# Stepwise mutations of a minibinder against an EthD domain-containing protein

The target is an EthD domain-containing protein from Clonostachys.

Target sequence: MFSQSNITVLYQSCPDGNGSFNIEYYVEKHMKLVEKAWKAVGIQAWQVIKFAGQPAGSPQPYCAAAIVTFDSRDGAERALQAEETKEVFGDVPNFTNLTPLLMTGDVSGRWVTSSSEQC

Starting binder: SREARIARQFILILRATYAVQASDDSPDVRRVQRLLERLAEAAEEREPSKAFAERAFDVLFENLGDPEAIARELEELLREVQ

Every structure and outcome here is computed, and none is measured.

## Step 1: E54→Y

Problem: Binder E54, on helix 3, lies against target K86. Is E54→Y a gain or a loss for predicted binding?

Solution: Seemingly neither, so the starting design remains the current lead. Tyrosine also rests on K86, suggesting that this contact does not require a negative charge.

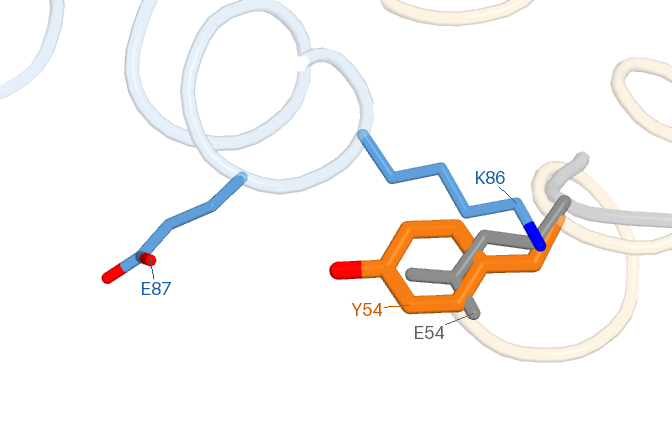
E54→Y beside target K86 and E87, with the old side chain gray, the new one orange and target residues blue. In every panel, a dashed line is a polar contact in that particular model; some don't hold up in repeat predictions, and the text doesn't count them.

## Step 2: F10→M

Problem: Binder F10, on helix 1, covers target K86, F89 and G90. The claim is that F10→M would impair recognition. True?

Solution: True, predicted recognition falls sharply. Methionine retains only F89. A flat ring probably suits the helix surface that G90, lacking a side chain, leaves exposed.

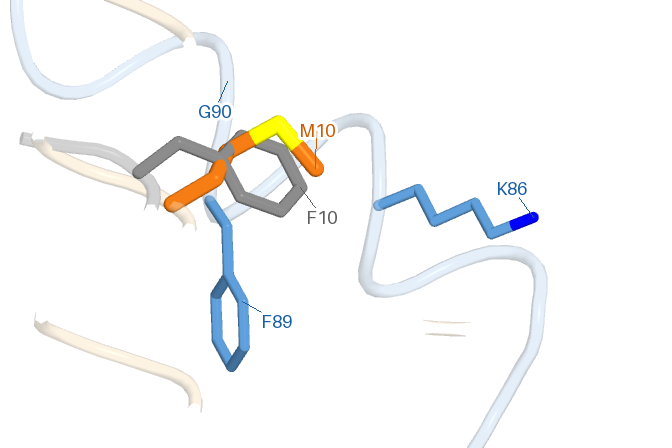
F10→M with target K86, F89 and G90.

## Step 3: V20→K

Problem: Binder V20, on helix 1, meets target strand residues L102 and T104. Is V20→K likely to hurt the interaction?

Solution: Yes, the predicted harm is large. Lysine lies along target L101, L102 and M103, and binder Q21 loses its hydrogen bond to target Q81. These hydrophobic neighbors probably accommodate a charge poorly.

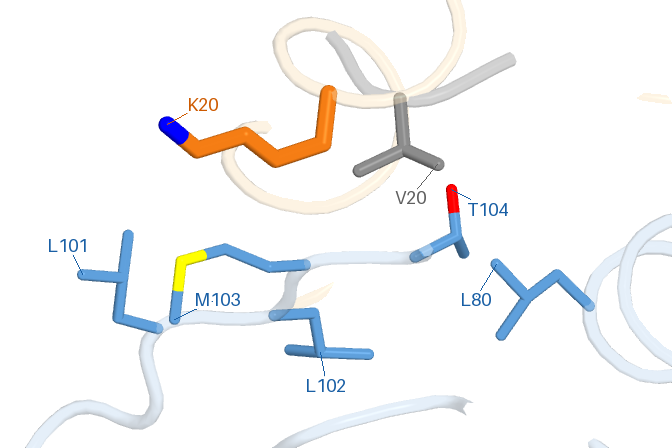
V20→K with target L80 and L101 through T104.

## Step 4: D58→E

Problem: Binder D58, on helix 3, forms a salt bridge with target K86, close to the like-charged target E83. Would you call D58→E a gain or a loss?

Solution: A large predicted loss. Glutamate keeps the bridge, leans on K86 and remains near E83. The contacts do not explain the drop, though the longer chain may place its charge less well.

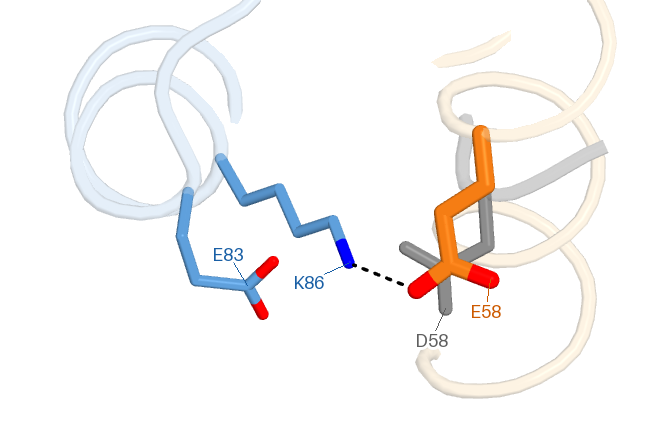
D58→E with target E83 and K86.

## Step 5: D58→Q

Problem: Binder D58 again starts out paired with target K86 and near E83. D58→Q would impair recognition: true or false?

Solution: True, and severely, by prediction. The variant cannot be placed reliably on the target. Neutral glutamine cannot form a salt bridge, and since glutamate also fares badly, both charge and short length may matter.

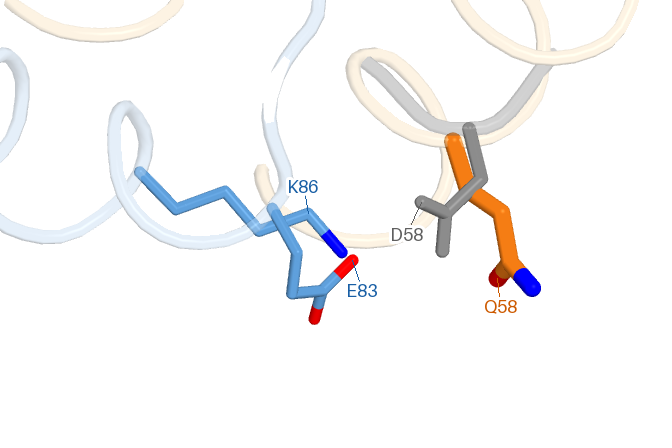
D58→Q, overlaid on the earlier design's pose, with target E83 and K86.

## Step 6: I13→V

Problem: Binder I13, on helix 1, nestles among target F89, V92 and P100. Could you tell me whether I13→V hurts the interaction?

Solution: Yes, it is predicted to. Valine no longer reaches V92, and binder F57 loses touch with target T85. The shorter side chain probably underfills this hydrophobic patch.

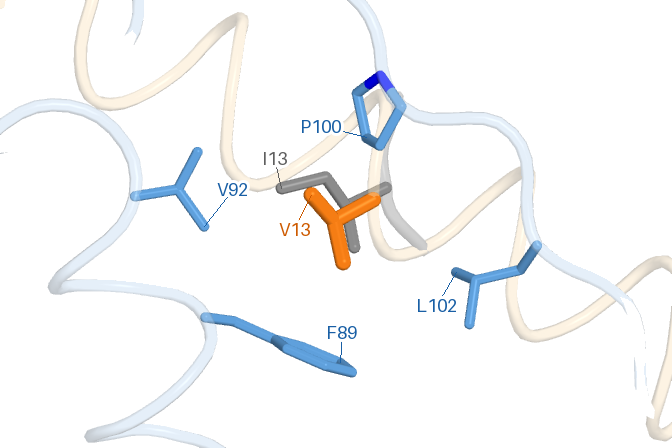
I13→V with target F89, V92, P100 and L102.

## Step 7: E54→W

Problem: Binder E54 rests on target K86. In your view, is E54→W a gain or a loss?

Solution: A loss in predicted binding. Tryptophan still meets K86, but binder F10 parts from target G90. Since tyrosine is tolerated, the larger ring system may be disturbing nearby packing.

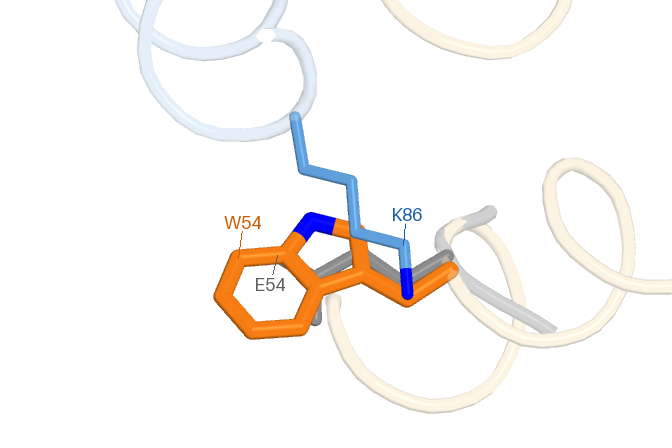
E54→W with target K86.

## Step 8: F57→W

Problem: Binder F57, on helix 3, spans target Q81, A82, T85, K86 and F89. Is it true that F57→W would impair recognition?

Solution: True, predicted recognition weakens. Tryptophan touches target K86, F89 and L102 and hydrogen-bonds to the L80 backbone. The binder shifts, making some new contacts but separating its I6, I13 and L14 from target P93, V92 and F89, respectively. The ring seems too big for the original fit.

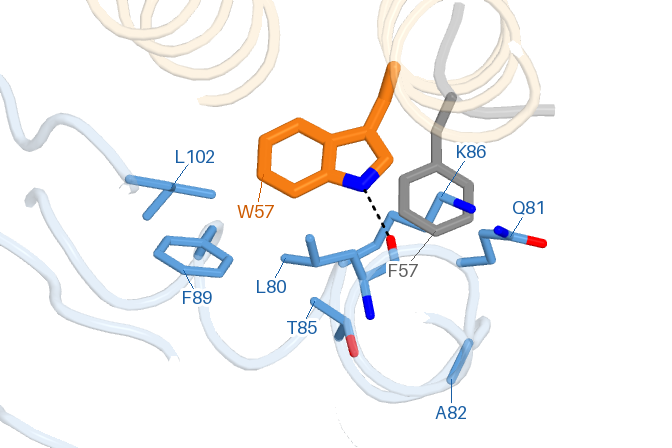
F57→W with target L80, Q81, A82, T85, K86, F89 and L102.

## Step 9: F61→V

Problem: Binder F61, on helix 3, leans on target Q81. Is F61→V likely to hurt?

Solution: No, it is predicted to help, and the variant becomes the current lead. Valine still touches Q81, although binder Q21 loses its hydrogen bond there. The contacts offer no clear explanation, but a compact side chain may sit more easily beside this polar residue.

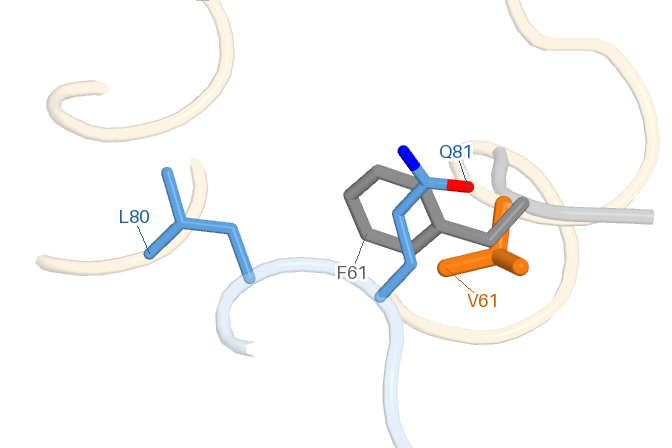
F61→V with target L80 and Q81.

## Step 10: F57→V

Problem: In the current lead, binder F57 still covers target Q81, A82, T85, K86 and F89. Does F57→V bring a gain or a loss?

Solution: A large predicted loss, with no dependable binding pose. Valine is probably too small to span this surface. Together with the tryptophan result, this points to a site sized for phenylalanine.

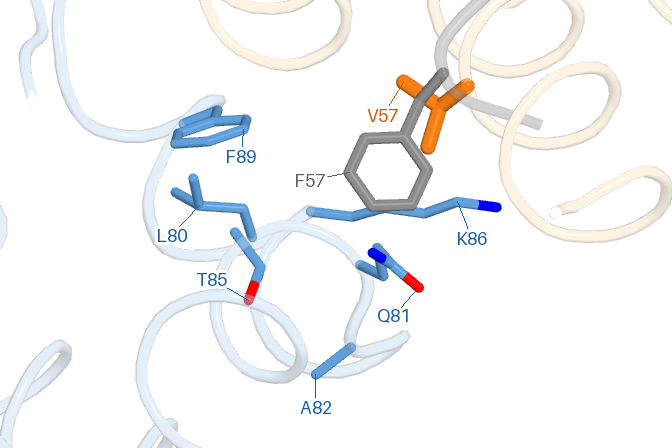
F57→V with target L80, Q81, A82, T85, K86 and F89.

## Step 11: F10→M

Problem: Binder F10 contacts target K86, F89 and G90. With binder V61 now present, F10→M would impair recognition. True?

Solution: True, predicted recognition declines, though less steeply than before. Methionine holds F89 and G90 but again misses K86, which supports a preference for the broad ring.

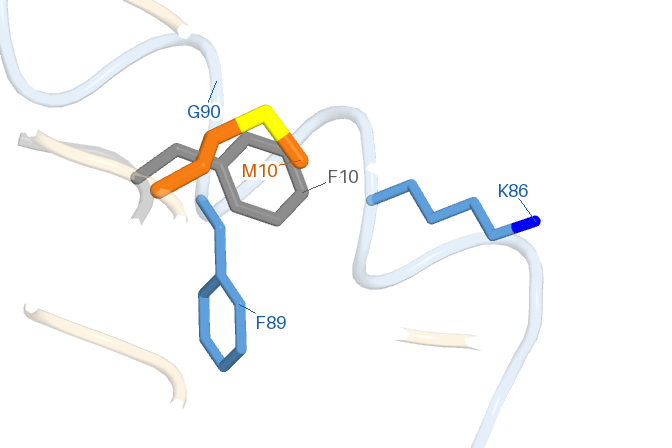
F10→M with target K86, F89 and G90.

## Step 12: T17→S

Problem: Binder T17, on helix 1, touches target L80. Would you expect T17→S to hurt the interaction?

Solution: No, predicted binding improves, and the current lead now carries S17 and V61. Serine meets target F89 instead. Binder Q9 gains target V92 and binder Q21 regains its hydrogen bond to Q81, while binder L14 leaves F89. Removing a methyl group may let the helix settle better.

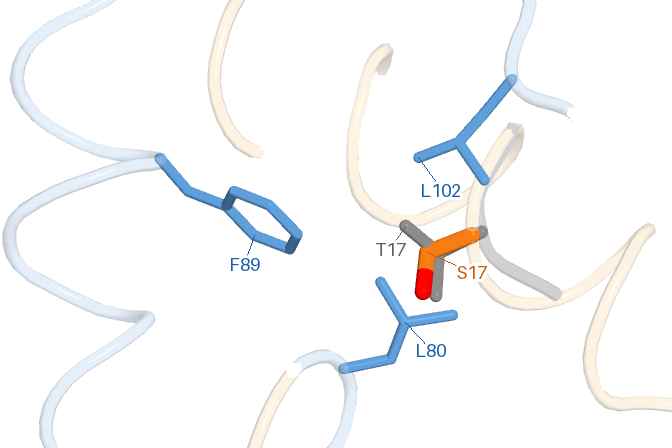
T17→S with target L80, F89 and L102.

## Step 13: E47→G

Problem: Binder E47 sits in a loop, with no lasting target contact. Is E47→G a gain or a loss?

Solution: A wash, by prediction, so the current lead stands. Glycine also stays clear of the target, which probably explains the indifference. Binder L64 loses contact with target Q81 at no evident cost.

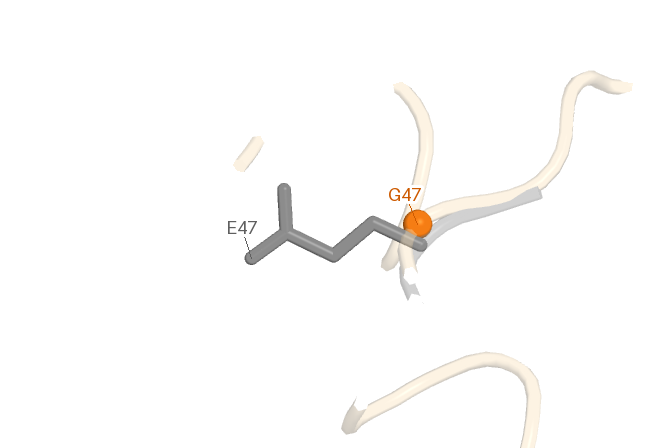
E47→G, with no target residue near enough to draw.

## Step 14: I13→W

Problem: Binder I13 sits against target F89, V92 and P100. Suppose someone says I13→W would impair recognition. Is that true?

Solution: True, predicted recognition suffers. Tryptophan keeps those partners and adds target V9, Y11 and L102. Despite some gains elsewhere, binder Q9, F10 and S17 lose target V92, G90 and F89, respectively. The extra bulk probably displaces its neighbors.

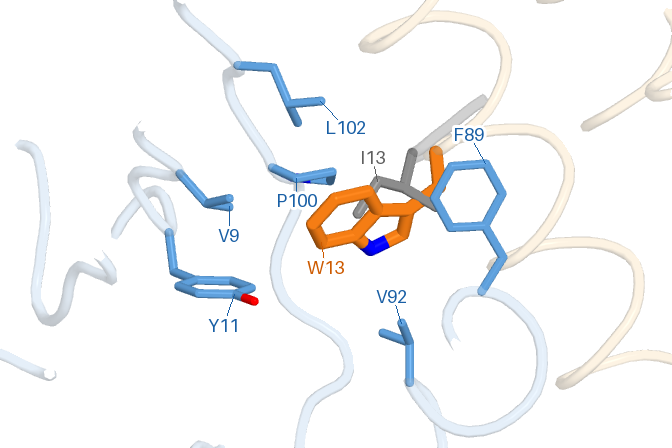
I13→W with target V9, Y11, F89, V92, P100 and L102.

## Step 15: Q9→M

Problem: Binder Q9, on helix 1, touches target V92, P93 and N97 and hydrogen-bonds to the L98 backbone. Might Q9→M hurt?

Solution: No, the predicted interaction stays about the same, and Q9 is retained. Methionine keeps the packing without the hydrogen bond, and binder V20 gains target L80. Hydrophobic contact may offset the missing bond.

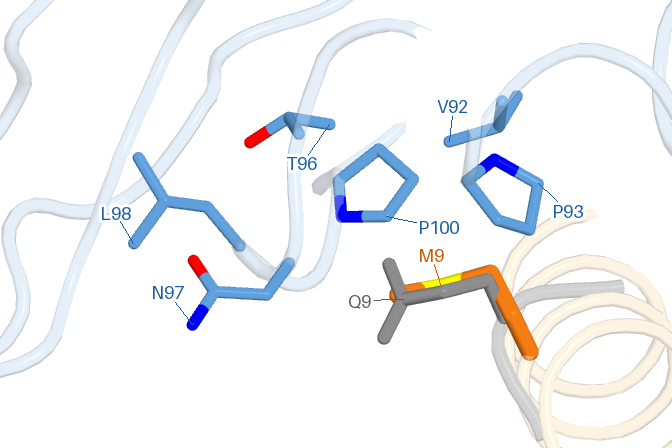
Q9→M with target V92, P93, T96, N97, L98 and P100.

## Step 16: E54→S

Problem: Binder E54 still lies against target K86. Would you judge E54→S a gain or a loss?

Solution: A large predicted loss. Serine touches and hydrogen-bonds to K86. Helix 1 gains some contacts, but binder Q9 loses target N97 and binder F10 loses G90. The F10 contact also vanishes with tryptophan here, so an intermediate size may best support it.

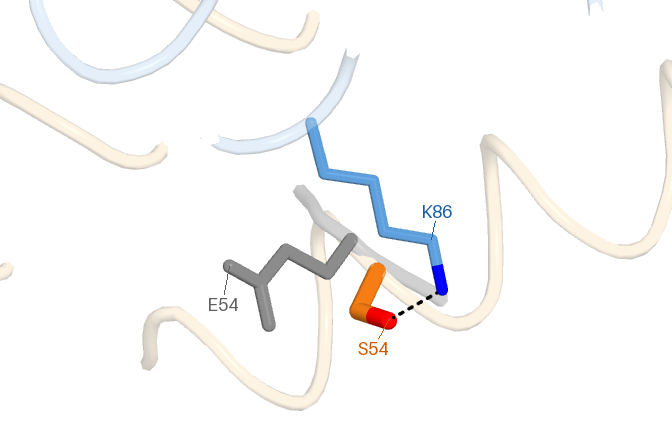
E54→S with target K86.

## Step 17: A16→Y

Problem: Binder A16, on helix 1, only grazes target P100 and L102. A16→Y would impair recognition: true or false?

Solution: True, the predicted loss is large. Tyrosine reaches target L101 and L102. Binder Q9 gives up target V92 and N97 while bonding to the T96 backbone, and binder L64 leaves target Q81. The ring may wedge the helix out of position.

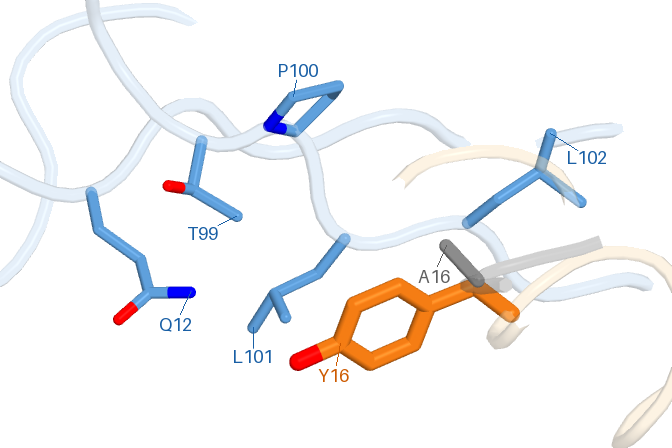
A16→Y with target Q12 and T99 through L102.

## What the predictions favor

The best design carries F61→V and T17→S, and is predicted to bind far better than the start, with a confidently modelled interface.

Final binder: SREARIARQFILILRASYAVQASDDSPDVRRVQRLLERLAEAAEEREPSKAFAERAFDVLVENLGDPEAIARELEELLREVQ

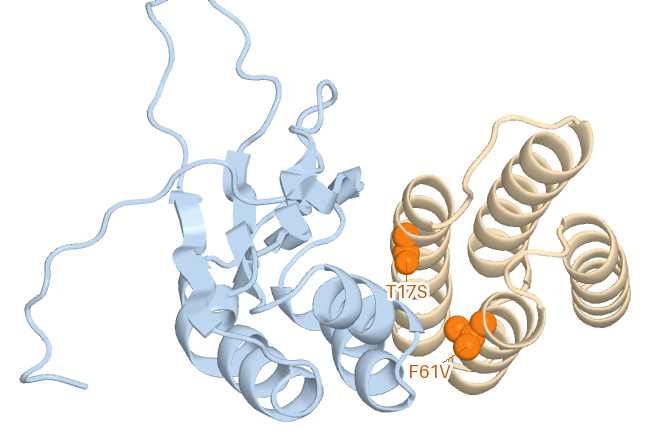
The final complex, with the target pale blue, the binder pale orange and the changed side chains as orange spheres.

The predictions favor a hydrophobic core around target F89, built from phenylalanines at binder positions 10 and 57 and isoleucine at 13. Valine at binder 20 suits the target strand around L102. Target K86 is best served by aspartate at binder 58, with glutamate or tyrosine at 54.

Smaller side chains are preferred at binder 17 (serine) and 61 (valine), and alanine suits 16. Binder 9 accepts glutamine or methionine, and loop position 47 tolerates glycine.

On the binder, the predictions argue against methionine at 10, valine or tryptophan at 13 or 57, tyrosine at 16, lysine at 20, serine or tryptophan at 54, and glutamate or glutamine at 58. This target appears to reward closely matched side-chain size more than added contacts.